The target is the surface composition regulator from Klebsiella.

Target sequence: MNHNDMYSMKNFDFLARSFARMHAQGQPVDLQAIVGNMDEEHREWFCQRYELYCRQVNSPAEAAH

Starting antibody Fv (VH and VL, each numbered sequentially): VH: QVQLVQSGAEVKKPGASVKVSCKASGYTSTISFIHWVRQAPGQGLEWVGWIYPDLGYTFYAQKFRGRVTMTRDTSISTAYMELSRLRSDDTAVYYCARVEFLPGGGYIVYWGRGTLVTVSS VL: QAVLTQPPSVSGAPGQRVTISCTGSSSNVIGRYDVHWYQQLPGTAPKLLIYGDNKRPSGVPDRFSGSKSGTSASLAITGLQAEDEADYYCQSEDEENVEYVFGGGTQLTVL

All structures and changes in binding reported here are predicted, not measured.

The first mutant is VL E95→D, in CDR-L3, where the glutamate rests against target R17 and forms a salt bridge with it. Predicted affinity falls, so the starting design remains the current lead. Aspartate keeps the bridge and adds a backbone hydrogen bond, but the shorter side chain gives up the packing, which may explain the drop.

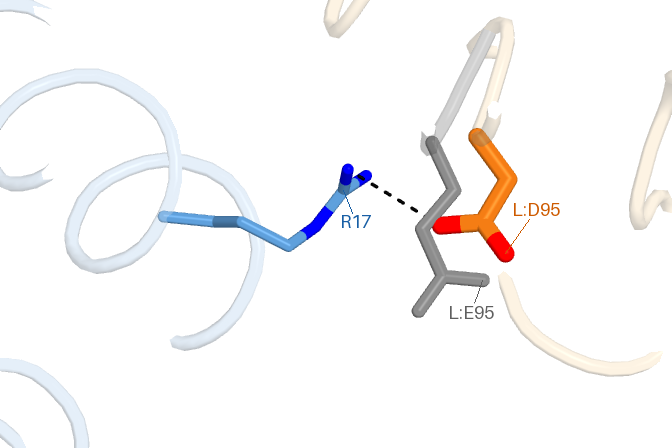
VL E95→D beside target R17, with the old side chain gray, the new one orange and the target blue. Only one of the repeated predictions is pictured each time, with dashes for its possible hydrogen bonds; the text goes by what most predictions agree on, which may be fewer bonds.

Next is VH G104→N / VL Y51→W. The CDR-H3 glycine grazes target S8, and the framework tyrosine lies against target Y7. Predicted binding is about unchanged, and neither mutation is kept. The asparagine only brushes target D39 and H42, while tryptophan appears to do the same job as tyrosine.

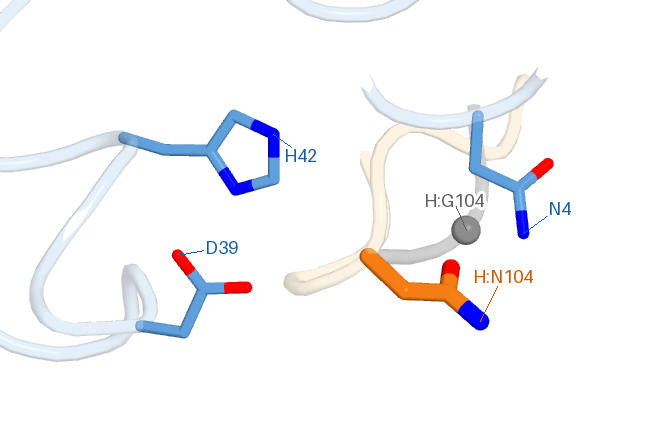
VH G104→N with target N4, D39 and H42.

In VH Y57→F / VL E93→D / VL N97→Y, the CDR-H2 tyrosine contacts target F19, M22 and I34 and hydrogen-bonds to the D30 backbone. The glutamate meets target F14, and the asparagine skims R21. This mutant is less likely to bind, by the model. No reliable pose emerges, so losing the tyrosine hydroxyl is only one possible cause.

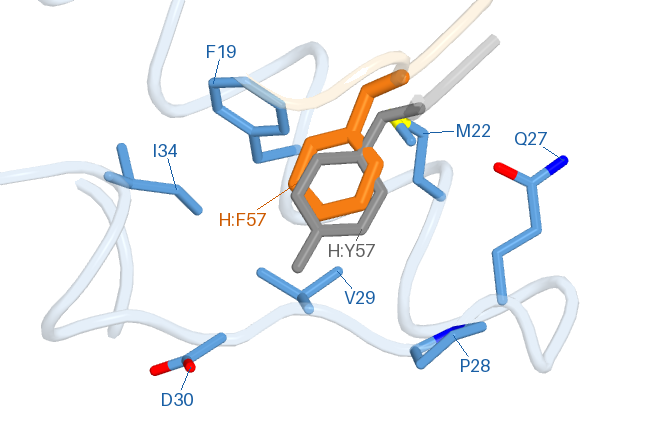
VH Y57→F with target F19, M22, D30 and I34.

VH F33→V / Y57→I / T58→H changes the same tyrosine, a CDR-H1 phenylalanine lying on target L15 and F19, and a threonine whose backbone bonds to target Q27. The combination is predicted to impair binding. Its placement is uncertain, though removing two aromatic rings plausibly leaves the hydrophobic surface poorly covered.

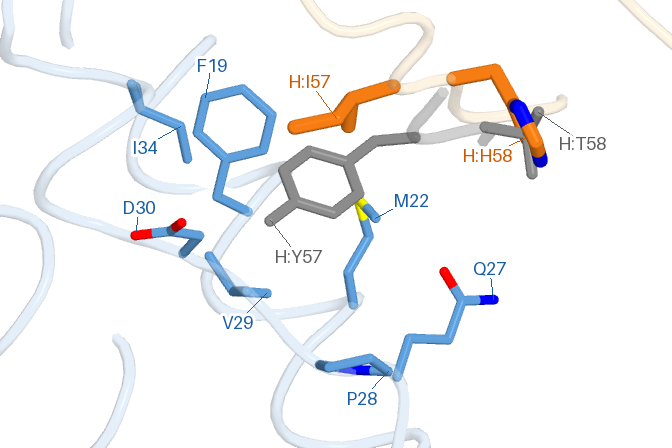
VH Y57→I / T58→H with target F19, M22, Q27 and I34.

VH I108→L / VL E95→D alters a CDR-H3 residue with no steady target contact and again shortens the partner of target R17. The pair is expected to reduce affinity. There is no dependable structure, but the direction matches VL E95→D alone.

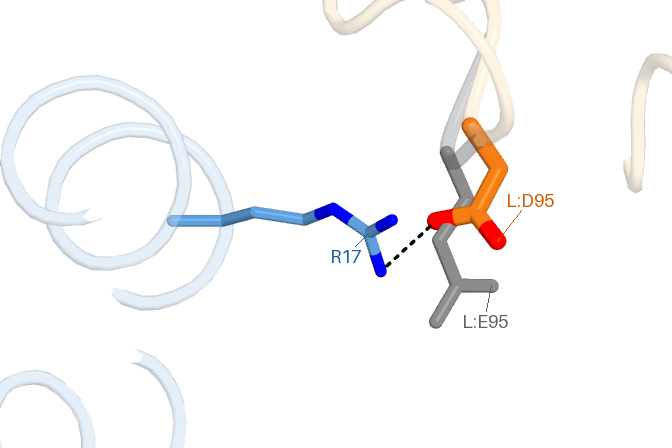
VL E95→D with target R17.

VH W50→R replaces a CDR-H2 tryptophan that sits on target F19 and M22. Predicted affinity falls. Arginine hydrogen-bonds to target S18 instead, probably a poor exchange for a broad ring on nonpolar side chains.

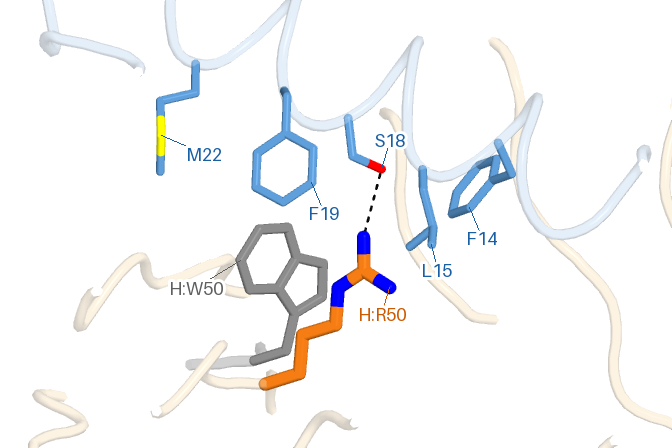
VH W50→R with target S18, F19 and M22.

VH I31→W / VL E95→D enlarges a CDR-H1 isoleucine that touches only target M38, alongside the familiar change at the target R17 salt bridge. Predicted affinity rises, and this mutant becomes the current lead. Tryptophan spreads across target F12, L15, I34 and M38, and VH F101 gains contact with F12. Since the VL mutation is unfavorable alone, the gain likely comes from the indole filling this hydrophobic patch.

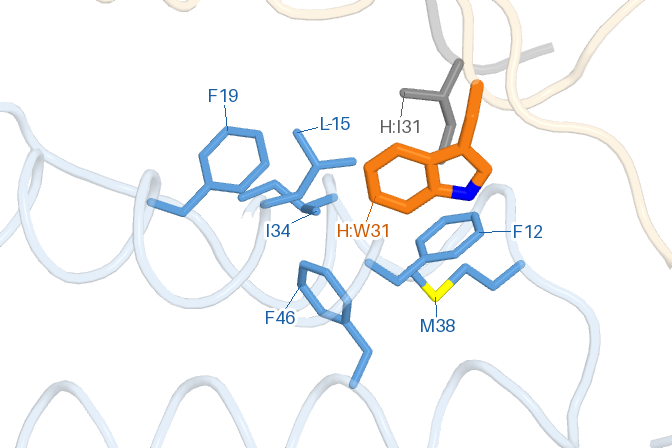
VH I31→W with target F12, L15, I34 and M38.

VH W31→I / VH D54→E / VL E96→D takes that tryptophan off its patch. It also changes an aspartate at the edge of target N37 and a glutamate whose backbone bonds to target R21. By the model, this mutant is far less likely to bind. It has no trustworthy pose; the reversion is a natural suspect, but is not isolated.

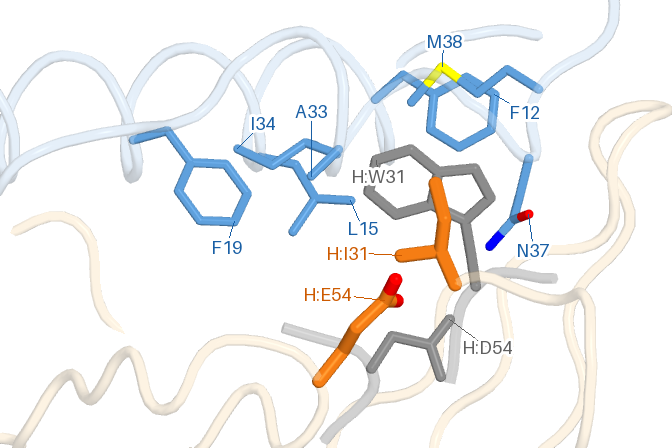
VH W31→I / D54→E with target F12, L15, I34, N37 and M38.

VH I108→T revisits the CDR-H3 position that makes no lasting target contact. It is predicted to improve binding and is carried forward. Threonine also stays off the target, but VH W31 trades packing on target I34 for a hydrogen bond to its backbone and contact with N37, while VH W50 reaches target L15. The effect is presumably indirect.

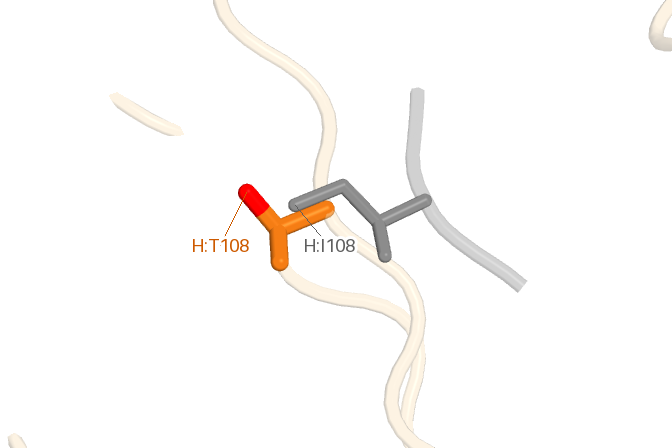
VH I108→T, with no target residue close enough to show.

VH L102→R / VH G106→R / VL V29→I changes CDR-H3 and CDR-L1 residues, none in steady contact with the target. The set is expected to enhance affinity, and all three join the current lead. The new residues make no steady contact either, but VH W31 regains packing on target I34 and VH Y107 meets target N11. The loops may settle differently, though no single mutation can be credited.

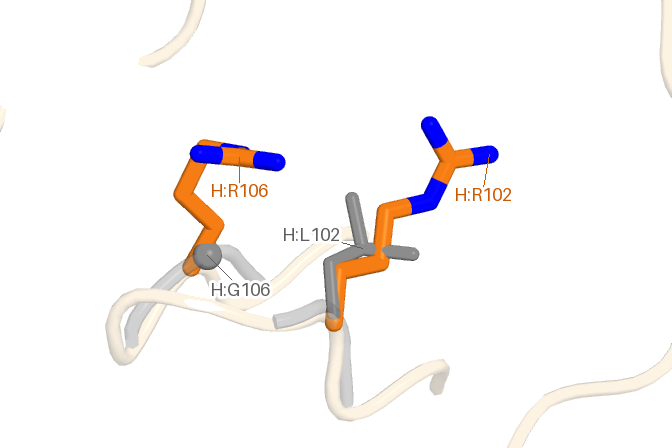
VH L102→R / G106→R, with no target residue near enough to draw.

In VH S29→N / F33→H / F59→S, the serine hydrogen-bonds to target N37, the first phenylalanine covers L15 and F19, and the second lies along S18 and R21. Predicted affinity falls sharply. The pose shifts: asparagine loses target N37, histidine retains only L15, and the new serine just grazes M22. VH W31 also loses contacts, suggesting that the disruption spreads beyond the mutated sites.

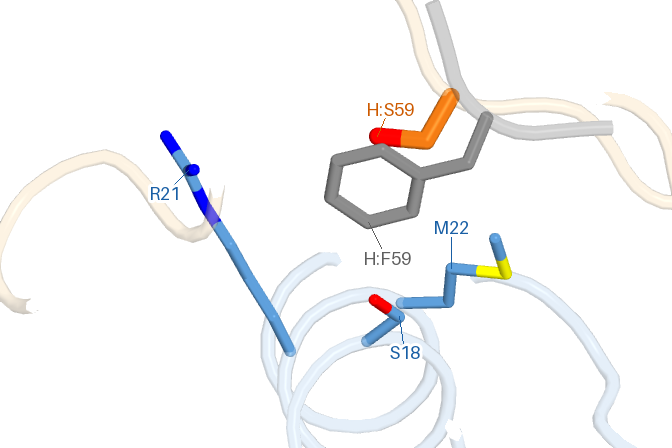
VH F59→S with target S18, R21 and M22.

VH D54→I / L55→F / Y57→D reworks CDR-H2. Here the aspartate bonds to target N37, the leucine touches A33 and I34, and the tyrosine contacts F19, M22, V29 and I34 while bonding to the P28 and D30 backbone. The mutant is predicted to diminish binding greatly. No clear pose is found, but putting a charge among nonpolar side chains and losing hydrogen bonds could both contribute.

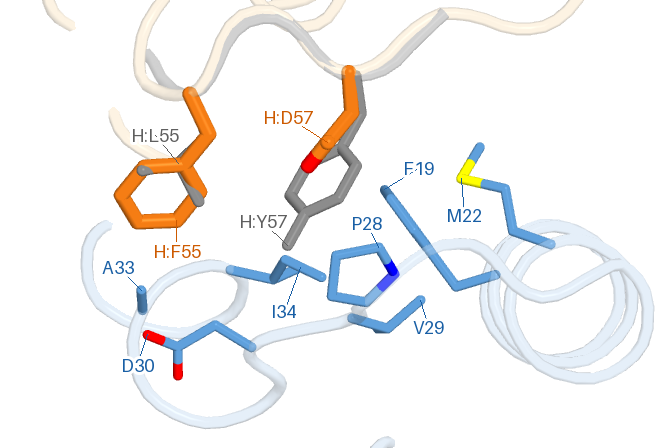
VH L55→F / Y57→D, laid onto the earlier design's pose, with target F19, M22, V29, A33 and I34.

VL D34→L / D53→I replaces two aspartates: the first touches target K10 and hydrogen-bonds to N11, and the second rests on Y7. Predicted affinity holds roughly level, and the current lead stays. Leucine lies against target Y7, K10 and N11, and isoleucine keeps Y7, so added packing may offset the lost bond.

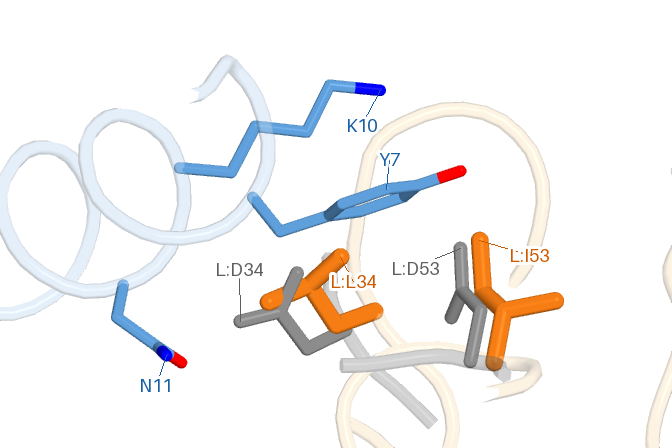
VL D34→L / D53→I with target Y7, K10 and N11.

VH F33→Q / G104→H changes the ring on target L15 and F19, plus a glycine now just within reach of target E41. Little changes in predicted binding, and the pair is not adopted. Glutamine only skims target L15, as histidine does E41 and H42. The contacts do not explain why losing the ring is tolerated.

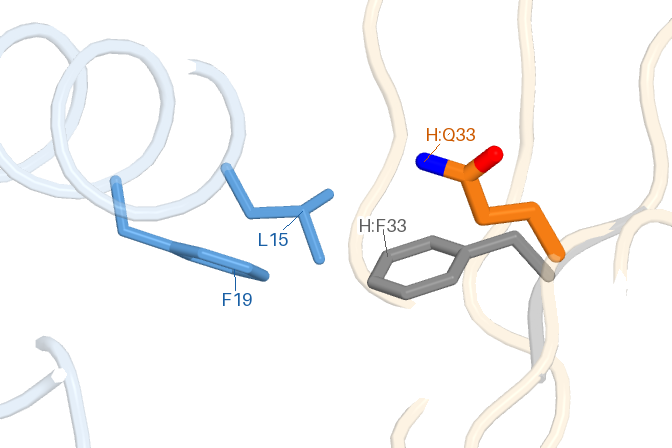
VH F33→Q with target L15 and F19.

In VH W31→L / VH D54→E / VL D53→N, the tryptophan spans target F12, L15, I34, N37, M38 and F46. The VH aspartate bonds to target N37, and the VL aspartate touches Y7. These mutations are expected to reduce affinity. Glutamate keeps the bond, asparagine loses target Y7, and leucine scarcely reaches the patch, probably because it is too small.

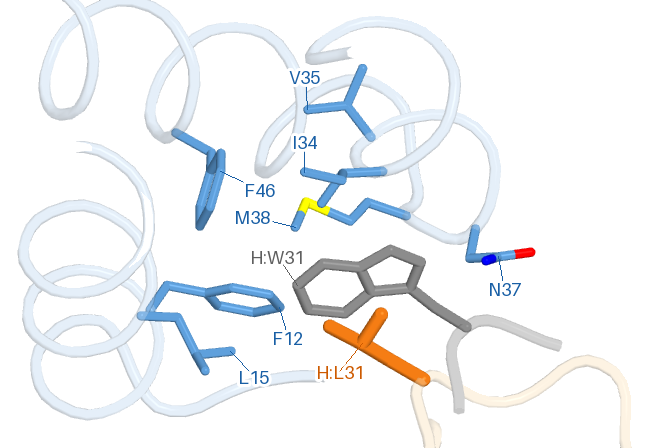
VH W31→L with target F12, L15, I34, N37, M38 and F46.

VH F33→H / VH Y107→F / VL R32→I alters the ring on target L15 and F19, the tyrosine on N11, and a CDR-L1 arginine. That arginine forms a salt bridge with target D13 and a hydrogen bond with Y53, despite the nearby positive R49. The mutant is predicted to impair binding. Histidine keeps target L15 and phenylalanine keeps N11, but isoleucine makes no steady contact, so the lost polar interactions may be part of the cost.

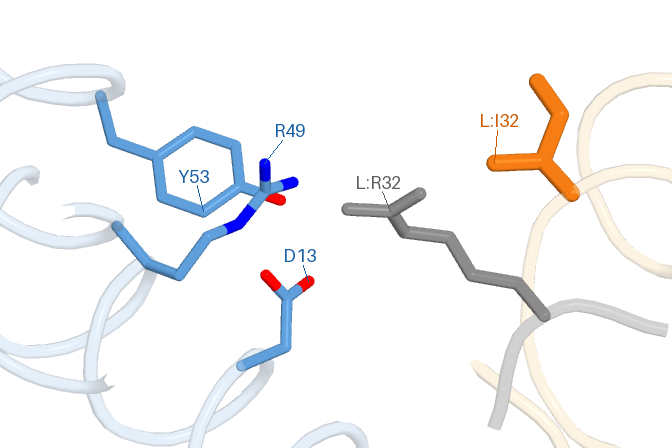
VL R32→I with target D13, R49 and Y53.

The best design overall carries VH I31→W / L102→R / G106→R / I108→T and VL V29→I / E95→D. By the model it is far more likely to bind than the starting Fv, with moderate confidence in its interface.

Final sequence: VH: QVQLVQSGAEVKKPGASVKVSCKASGYTSTWSFIHWVRQAPGQGLEWVGWIYPDLGYTFYAQKFRGRVTMTRDTSISTAYMELSRLRSDDTAVYYCARVEFRPGGRYTVYWGRGTLVTVSS VL: QAVLTQPPSVSGAPGQRVTISCTGSSSNIIGRYDVHWYQQLPGTAPKLLIYGDNKRPSGVPDRFSGSKSGTSASLAITGLQAEDEADYYCQSEDDENVEYVFGGGTQLTVL

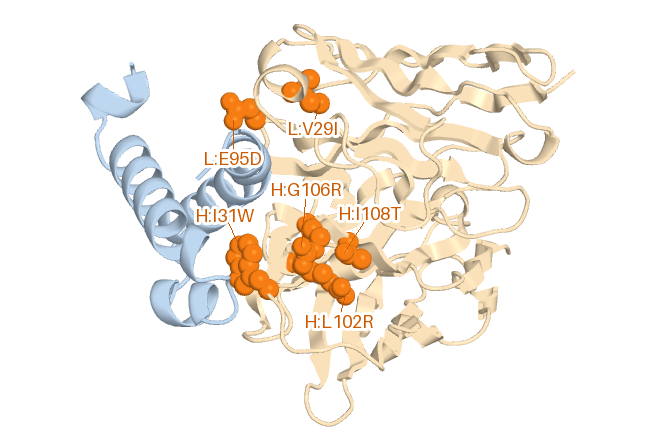
The final complex, with the target pale blue, the binder pale orange and side chains that differ from the start as orange spheres.

The predictions favor large aromatic side chains over the target's hydrophobic face. VH W31 fills the patch around target F12, L15, I34 and M38, while VH W50 and Y57 cover target F19 and M22, the tyrosine also bonding to loop backbone. Beside this face, they favor complementary charges: VL R32 at target D13, and an acid at VL 95 for target R17. Glutamate does better there in the only direct comparison, although the final design carries aspartate. Positions without direct contact also matter, with threonine preferred to isoleucine at VH 108.

They argue against arginine at VH 50 and, from combined mutations only, against smaller residues at VH 31 or 59 and replacing VH Y57 or VL R32. VH 104 and VL 34, 51 and 53 appear more tolerant, but the substitutions tried there bring no predicted gain.